# Fitting an antibody to a putative phage tail protein

A leucine on one of the target's helices offers an antibody two kinds of grip: a greasy side chain and a backbone open to hydrogen bonding. The target is a putative tail protein from unclassified Caudoviricetes, and the starting antibody Fv meets this leucine and a nearby strand through its heavy chain.

Target sequence: MKSKTITLPQPMMIDGKEQAEITINEPNIAAMQGLEMSGIIRGDITQLMILIPKITEISSADLNKISFANMAALSLGVTGFLG

Starting antibody: VH: QVQLQESGPGLVKPSETLSLTCTVSGGSISNSLYFWGWIRQPPGKGLEWIGSIYYNGFKFYNPSLKSRVTISVDTSKNQFSLKMNSMTAADTAVYYCARQRADEVGGKIFMGPGYADYWGQGTLVTVSS VL: QSALTQPPSVSGAPGQRVAISCTGSSANIGPDTGVHWYQQLPRTAPKLLIYGNDERPSGVPDRFSGSQSGTSASLVITGLQPEDEADYFCQSDVKSTYSAVFGTGTKVTVL

The two are predicted to dock like this:
């Protein structure tokens, strides 16, 4: 199973611990259920909000508080597996 | 297949604001793989990166230019733009827009503009009274 | 403001090998950074020649190669041809400011 890391522009709290580096796992078919590859590539926020918690250590609750800069980093990292 | 074309005035008076637009064709600017950047080259001199923008509006600027530069994106027009305030003769240059892709080394993706794989043909901007 | 350092010029006869150095610091060249190279023919836009230290985009001849070691990188042109006469720029990112930095540029002259 492949994974990549991405450095967040702004460190964030994940389960009570400040992290600046996020591990992103390669999405499998189960992670992509109900999602479209084209939607992820174009940066569809609804689809990214579903996918990211399935393939990272970031919970949906923590993701709802995400900064604009950190969301760009996660989008870049996730799409890197697709391109 | 992807093409970038700069447009805007070729002449700007000292102290005025430069406004340039880059139109992207053959592909969508709304794409999570790429940053969209501005790079300039004074005549006979080297390249200077100005700044880059992601389709969602997140952007980076050259620290030495940051105070007078604004880059924006309009995904509905498939365009991104540069504004640079307080122009002087030192700002006379060919201005390029480019598509950029972030570095990945050893399974680690680095936030940053990365490398430019497609360039516009450039537009000369002269700052003169 | 911390441009990468390149020699101002190098020259060689057709068929020869030339090498262009690109010297930075730990802030912009290291094991976690890629160095990219661009060729700029006279009166044209730069063109990506090498990315990620040693990767060639489609259409770039294999006589162009790149490498990185320590805080330096190198572009090597083997089998030098008249059409290789151009300016060459290296580029990397400055991690602390999330910014791109270019080298000072090298003119390659084919004798």
């Amino acid at each position: 199973m492949k994974s990549k890391t991405i450095t967040l522009p702004q460190p964030m709290m994940i389960d009570g611990k400040e992290q600046a580096e996020i591990t992103i796992n390669e999405p499998n078919i189960a992670a992509m259920q109900g999602l479209e590859m084209s939607g992820i590539i174009r940066g569809d926020i609804t689809q990214l909000m579903i996918l990211i918690p399935k393939i990272t250590e970031i919970s949906s609750a923590d993701l709802n508080k995400i900064s604009f800069a950190n969301m760009a980093a996660l989008s870049l990292g996730v799409t890197g597996f697709l391109g | 297949q992807v093409q970038l074309q700069e447009s805007g005035p070729g002449l700007v008076k000292p102290s005025e604001t430069l406004s340039l637009t880059c139109t992207v064709s053959g592909g969508s600017i709304s794409n999570s793989l790429y940053f969209w950047g501005w790079i300039r080259q004074p005549p006979g001199k080297g390249l200077e990166w100005i700044g880059s923008i992601y389709y969602n509006g997140f952007k980076f600027y050259n620290p030495s230019l940051k105070s007078r530069v604004t880059i924006s994106v309009d995904t509905s027009k498939n365009q991104f733009s540069l504004k640079m305030n307080s122009m002087t003769a030192a700002d006379t240059a060919v201005y390029y827009c480019a598509r950029q892709r972030a570095d990945e080394v050893g399974g680690k993706i680095f936030m940053g503009p990365g490398y430019a794989d497609y360039w516009g043909q450039g537009t000369l901007v002269t700052v003169s009274s | 403001q911390s441009a990468l350092t390149q020699p101002p010029s190098v020259s060689g006869a057709p068929g020869q090998r030339v090498a262009i150095s690109c010297t930075g610091s730990s802030a912009n060249i290291g094991p976690d950074t890629g160095v990219h190279w661009y060729q700029q023919l006279p009166r044209t836009a730069p063109k990506l020649l090498i990315y990620g230290n040693d990767e060639r985009p489609s259409g770039v001849p294999d006589r162009f190669s790149g490498s990185q070691s320590g805080t330096s990188a190198s572009l090597v042109i083997t089998g030098l041809q008249p059409e290789d006469e151009a300016d060459y720029f290296c580029q990397s990112d400055v991690k602390s400011t999330y910014s791109a930095v270019f080298g000072t540029g090298t003119k390659v002259t084919v004798l």

H: and L: mark the antibody's heavy and light chains, and residues without a prefix belong to the target. Numbering is sequential along each chain. All structures here are computer predictions, and every outcome is calculated from the modelled interface rather than measured. Each variant is built on, and compared with, the current lead, the best design so far.

1. What happens on changing H: glycine 107 to aspartate? Predicted binding is improved, and this variant becomes the current lead. Either residue, sitting in CDR-H3, pairs its backbone with that of Thr5 on the target strand, while the salt bridge from H:Lys108 to Glu21 disappears. These contacts do not explain the gain, though a negative charge may suit the neighbourhood of Lys4.

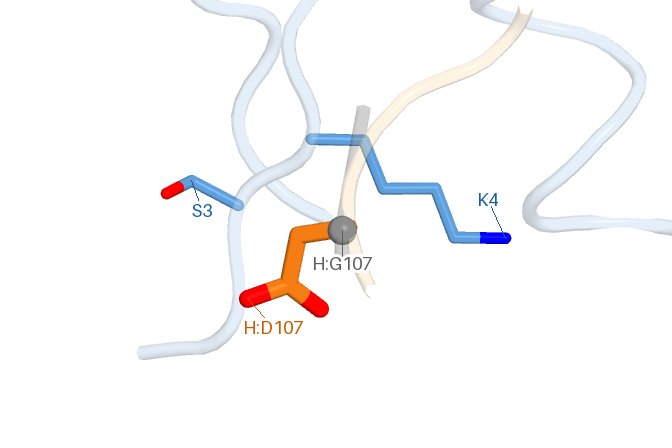
H: glycine 107 to aspartate near Ser3 and Lys4, with the old residue in gray, the new side chain in orange and target residues in blue. In every panel, a dashed line is a polar contact in that particular model; only those that persist from model to model count as bonds in the text.

2. What about H: serine 30 to tyrosine, H: serine 32 to alanine and L: tyrosine 98 to methionine? Together they bring a predicted gain, and all are kept. In CDR-H1, the serine side chains had hydrogen-bonded to the backbone from Ile40 to Arg42. H:Tyr30 only grazes the target, but H:Ala32 keeps the backbone bond to Ile41 and contact with Thr79, and H:Leu33 now rests against Ile41. Position L:98 brushes Pro9 either way. New nonpolar packing may outweigh the lost bonds, but no single substitution can take the credit.

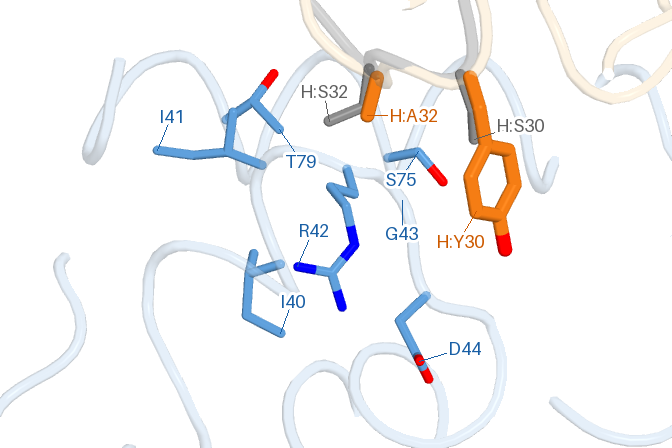
H: serine 32 to alanine and H: serine 30 to tyrosine beside Ile40 through Asp44, Ser75 and Thr79.

3. How do H: leucine 33 to isoleucine, H: asparagine 56 to aspartate and H: lysine 108 to glutamate fare? This variant is less likely to bind, by the model, and is dropped. The antibody shifts, taking position H:33 from Ile41 and Thr79 over to Arg42, Gly43, Ser75 and Leu76. H:Ala32 loses its hydrogen bonds, H:Asp56 lacks the asparagine's bond to the Phe68 backbone, and H:Glu108 finds no lasting partner. The lost bonds plausibly cost more than the new contacts return.

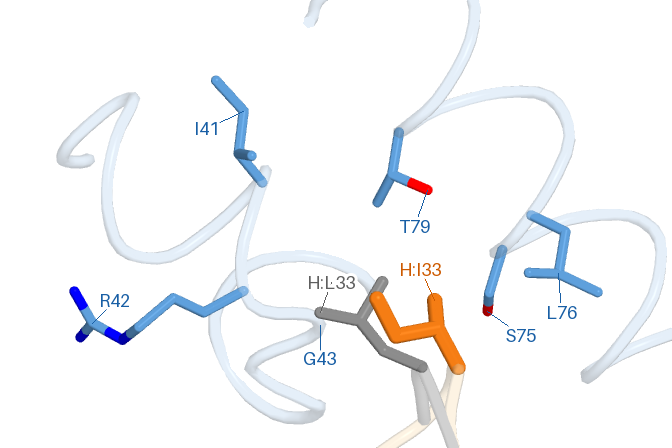
H: leucine 33 to isoleucine among Ile41, Arg42, Leu76 and Thr79, with the old binder laid onto the new pose.

4. What does H: alanine 102 to isoleucine do? It causes a large predicted loss, so alanine stays. The small CDR-H3 side chain lay against Leu76, the helix leucine, and with isoleucine the antibody can no longer be placed reliably. A side chain that branches next to the backbone may not fit here.

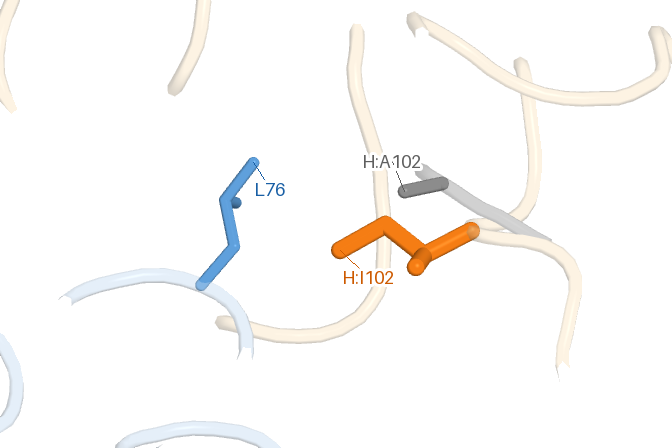
H: alanine 102 to isoleucine beside Leu76.

5. How does the design respond to H: tyrosine 54 to tryptophan? Predicted binding is sharply reduced, and the current lead stands. This CDR-H2 tyrosine lies on Ala72 and Ser75 and hydrogen-bonds to the Leu76 backbone. Tryptophan is bulkier and lacks the hydroxyl, which may be why the model finds no convincing complex.

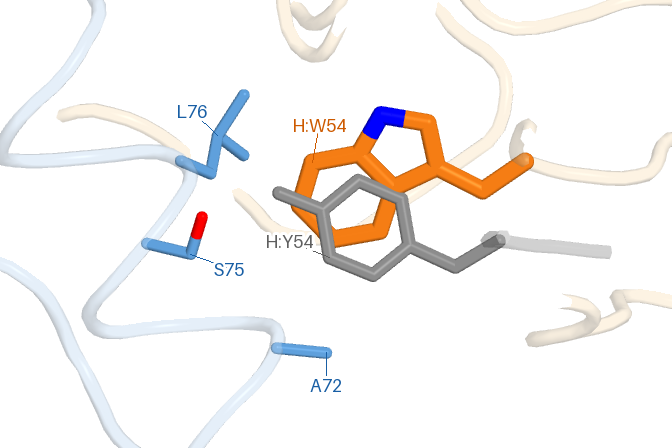
H: tyrosine 54 to tryptophan near Ala72, Ser75 and Leu76.

6. And H: tyrosine 54 to isoleucine? The predicted loss is again large, and tyrosine remains. Isoleucine merely skims Ala72 and gives up the Ser75 contact and the bond to Leu76. CDR-H1 also loses contacts with Ile41 and Thr79. With both a larger and a smaller hydrophobic residue faring badly, the site seems to want tyrosine's particular reach and hydroxyl.

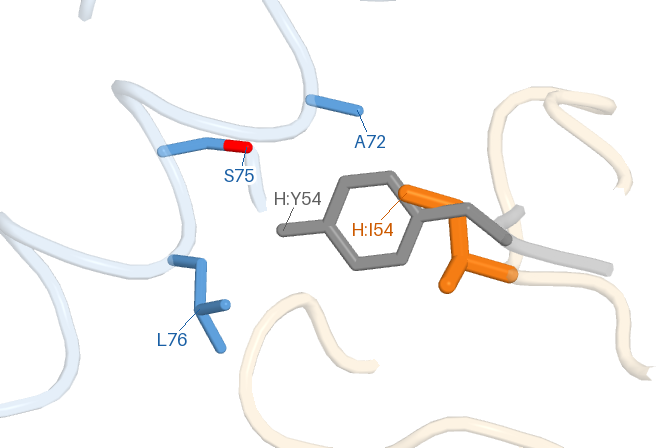
H: tyrosine 54 to isoleucine near Ala72, Ser75 and Leu76.

7. What comes of pairing H: leucine 33 to phenylalanine with H: phenylalanine 35 to leucine? Predicted binding is essentially unchanged, and neither is adopted. H:Phe33 keeps contact with Ile41 and Thr79 and extends to Leu82 and Gly83, but H:Leu35 hardly reaches Leu76, where the ring used to rest. The two effects may cancel.

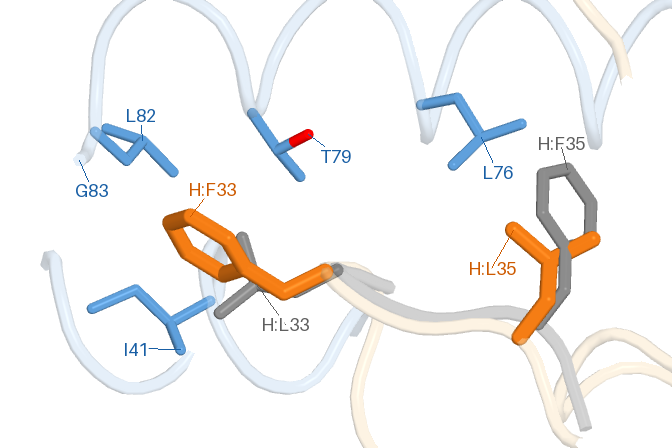
H: leucine 33 to phenylalanine and H: phenylalanine 35 to leucine with Ile41, Leu76, Thr79, Leu82 and Gly83.

8. What follows from H: alanine 32 to arginine, H: glutamate 104 to tyrosine and H: aspartate 107 to tyrosine? By the model, the variant is far less likely to bind, and it is discarded. The old residues held Ile41 and Thr79, Lys4, and Thr5 respectively, whereas the new complex is too uncertain to read. Crowding at H:32 and removal of the salt bridge to Lys4 are both plausible causes.

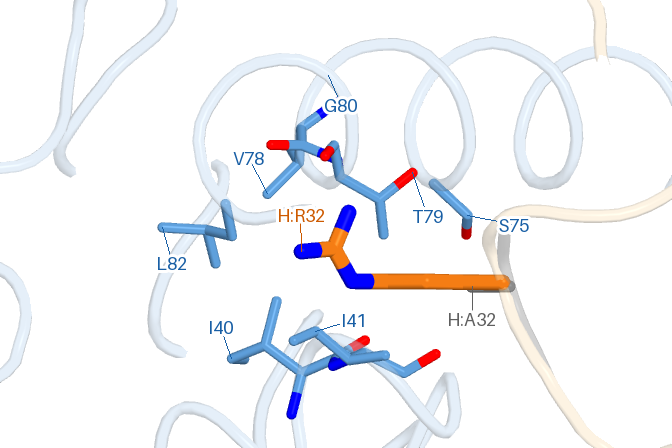
H: alanine 32 to arginine near Ile40, Ile41 and Thr79, with the variant laid onto the earlier design's pose.

9. How about H: alanine 102 to proline with H: methionine 111 to phenylalanine? The pair is more likely to bind, by the model, and joins the current lead. Proline preserves alanine's contact with Leu76. H:Phe111 still covers Pro9, Ala72 and Ala73, and exchanges Ile6 for Leu76. H:Ile109 leaves Leu76 and Gly77, but its backbone and that of H:Phe111 now bond to Thr7, and H:Lys108 bridges to Glu21 again. A stiffer loop and a broad ring may together seat CDR-H3 better along the strand.

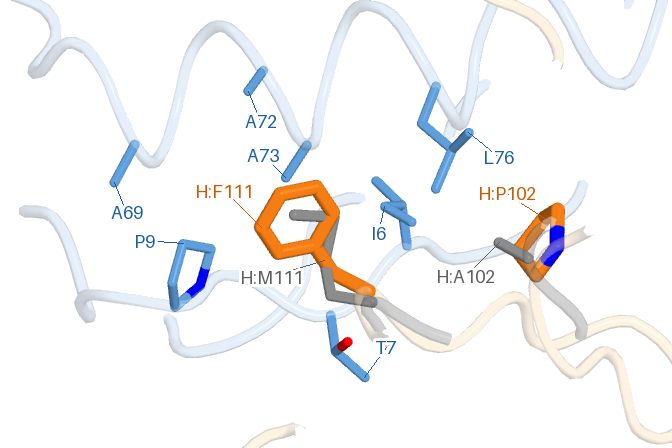
H: methionine 111 to phenylalanine and H: alanine 102 to proline with Thr7, Pro9, Ala72, Ala73 and Leu76.

10. What is the effect of H: tyrosine 54 to glutamine, H: proline 102 to phenylalanine and H: aspartate 107 to glutamate? A large predicted loss rules the set out. No dependable pose emerges, so the cause is uncertain. Both H:Tyr54 and H:Pro102 touched Leu76, and the result fits the earlier sensitivity to replacing that tyrosine or adding bulk at H:102.

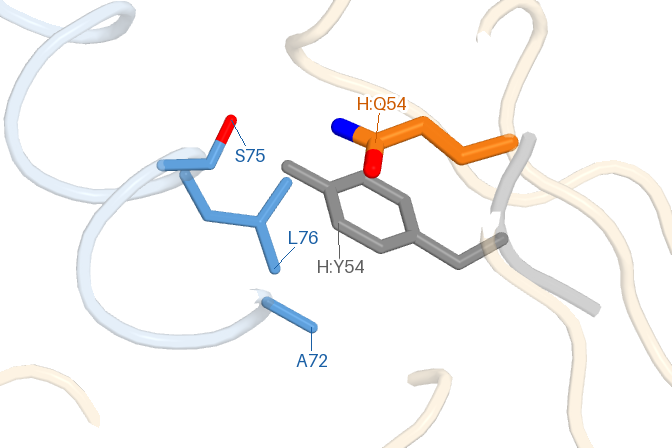
H: tyrosine 54 to glutamine near Ala72, Ser75 and Leu76.

11. What does H: aspartate 107 to glutamine do alone? Predicted binding is reduced, so aspartate is retained. The backbone bond to Thr5 survives, leaving no clear explanation in the contacts. Since aspartate has now outdone both glycine and glutamine, attraction to nearby Lys4 is a reasonable guess.

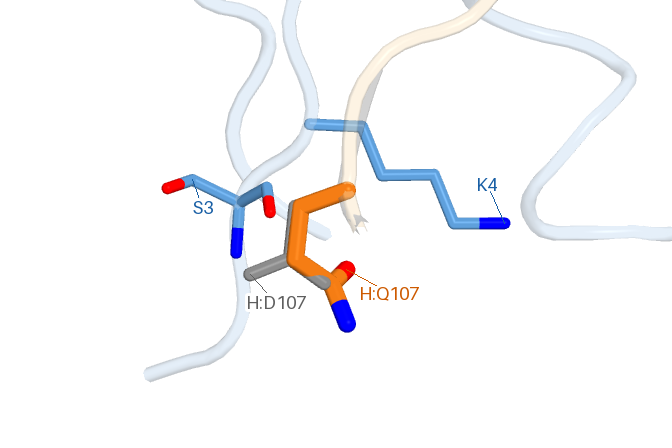
H: aspartate 107 to glutamine near Ser3 and Lys4.

12. Where do H: isoleucine 109 to threonine and H: phenylalanine 111 to glutamate take the design? Predicted binding is greatly reduced, and both are rejected. The isoleucine lay against Lys4 and Ile6, and the phenylalanine on the nonpolar patch between Pro9 and Leu76. With the replacements, the model cannot settle on an arrangement, probably because polar groups, especially a charged one, suit that surface poorly.

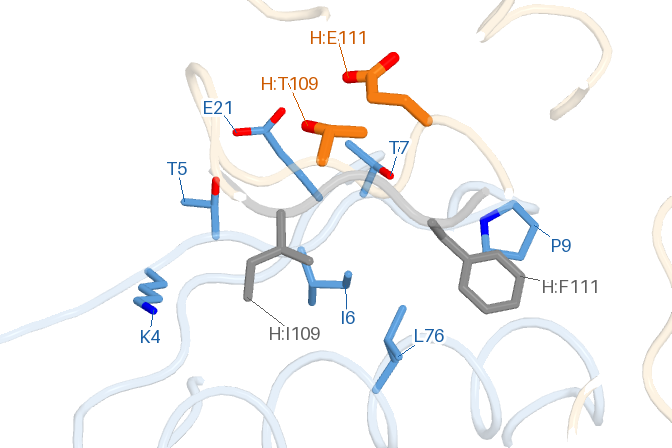
H: phenylalanine 111 to glutamate and H: isoleucine 109 to threonine near Lys4, Ile6, Pro9 and Leu76, with the variant laid onto the earlier design's pose.

13. What happens with H: leucine 33 to arginine? The result is a predicted gain, and arginine enters the current lead. Leucine touched Ile41, Thr79 and Gly83, whereas arginine keeps only Thr79, and H:Ala32 loses its own hold on that threonine. The contacts do not account for the improvement.

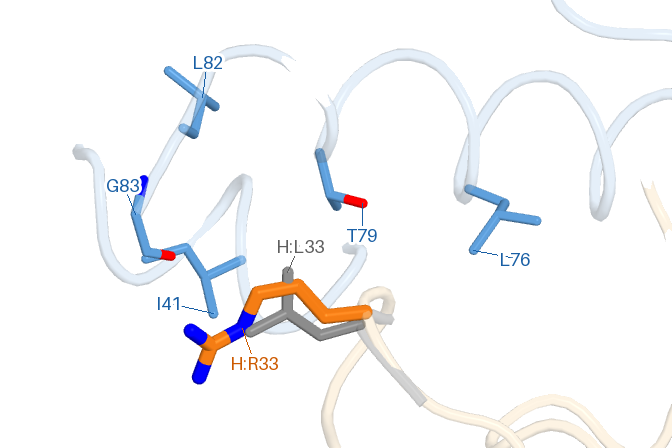
H: leucine 33 to arginine among Ile41, Leu76, Thr79, Leu82 and Gly83.

14. How do H: arginine 33 to asparagine and H: asparagine 56 to tyrosine compare? They leave the antibody much less likely to bind, by the model, and are not kept. H:Asn33 adds a hydrogen bond to Thr79, and H:Tyr56 spreads from Phe68 to Ile45 and Ala72, bonding to the helix backbone. However, H:Tyr54 loses its bond to Leu76, H:Tyr55 leaves Arg42 and H:Phe58 leaves Ala72. The new contacts may come at the expense of more valuable ones in CDR-H2.

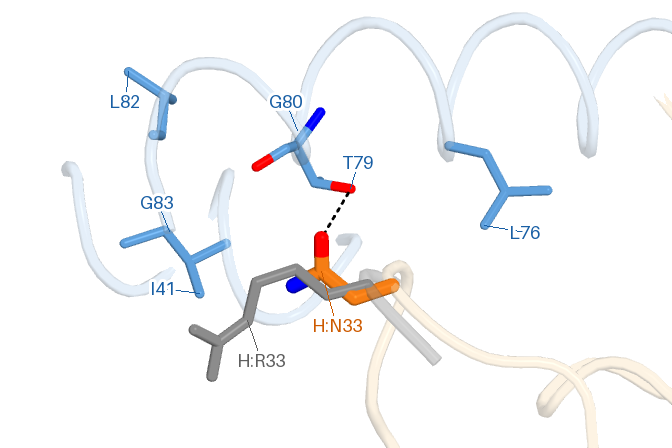
H: arginine 33 to asparagine near Ile41, Leu76, Thr79 and Gly80.

15. What about H: glutamate 104 to methionine? This gives a large predicted loss, and glutamate stays. The salt bridge to Lys4 is replaced by contact with Gly80. Along the loop, H:Asp107 parts from Lys4, H:Lys108 from Glu21 and H:Ile109 from Ile6. The charge pair appears to help align CDR-H3 with the target's strands.

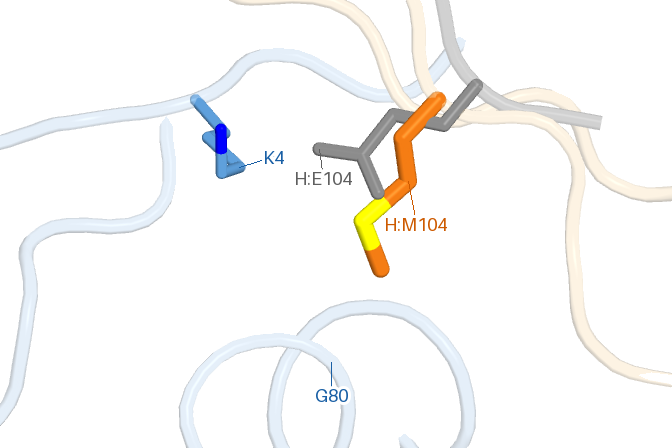
H: glutamate 104 to methionine with Lys4 and Gly80.

The best design overall is variant 13, whose predicted binding is greatly improved over the start and whose interface is modelled with confidence. It carries H:Tyr30, H:Ala32, H:Arg33, H:Pro102, H:Asp107, H:Phe111 and L:Met98.

Final antibody: VH: QVQLQESGPGLVKPSETLSLTCTVSGGSIYNARYFWGWIRQPPGKGLEWIGSIYYNGFKFYNPSLKSRVTISVDTSKNQFSLKMNSMTAADTAVYYCARQRPDEVGDKIFFGPGYADYWGQGTLVTVSS VL: QSALTQPPSVSGAPGQRVAISCTGSSANIGPDTGVHWYQQLPRTAPKLLIYGNDERPSGVPDRFSGSQSGTSASLVITGLQPEDEADYFCQSDVKSTMSAVFGTGTKVTVL

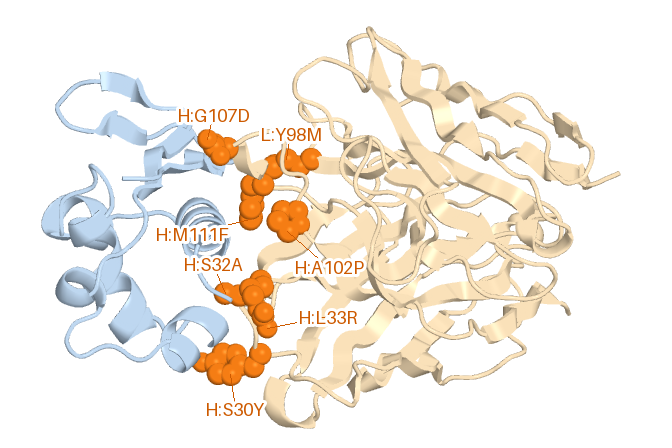
The whole final complex, with the target in pale blue, the antibody in pale orange and side chains that differ from the start as orange spheres.

So what does this target want? The predictions favor a close nonpolar fit around Leu76, provided by aromatic rings at H:35 and H:111, a compact alanine or proline at H:102, and a tyrosine at H:54 that also bonds to the helix backbone. Along the strand, they favor backbone pairing with Thr5 and Thr7, a hydrophobic H:Ile109 against Ile6, and the negative charges of H:Glu104 and H:Asp107 near Lys4. In CDR-H1, the favored designs keep H:32 small, and arginine does better than leucine at H:33 for reasons that remain unclear.

The clearest predicted things to avoid are replacing H:Tyr54, putting a bulky residue at H:102 and neutralizing H:104 or H:107. Polar residues at H:109 and H:111, and large ones at H:32 or H:56, also look risky, although these were tested only alongside other substitutions.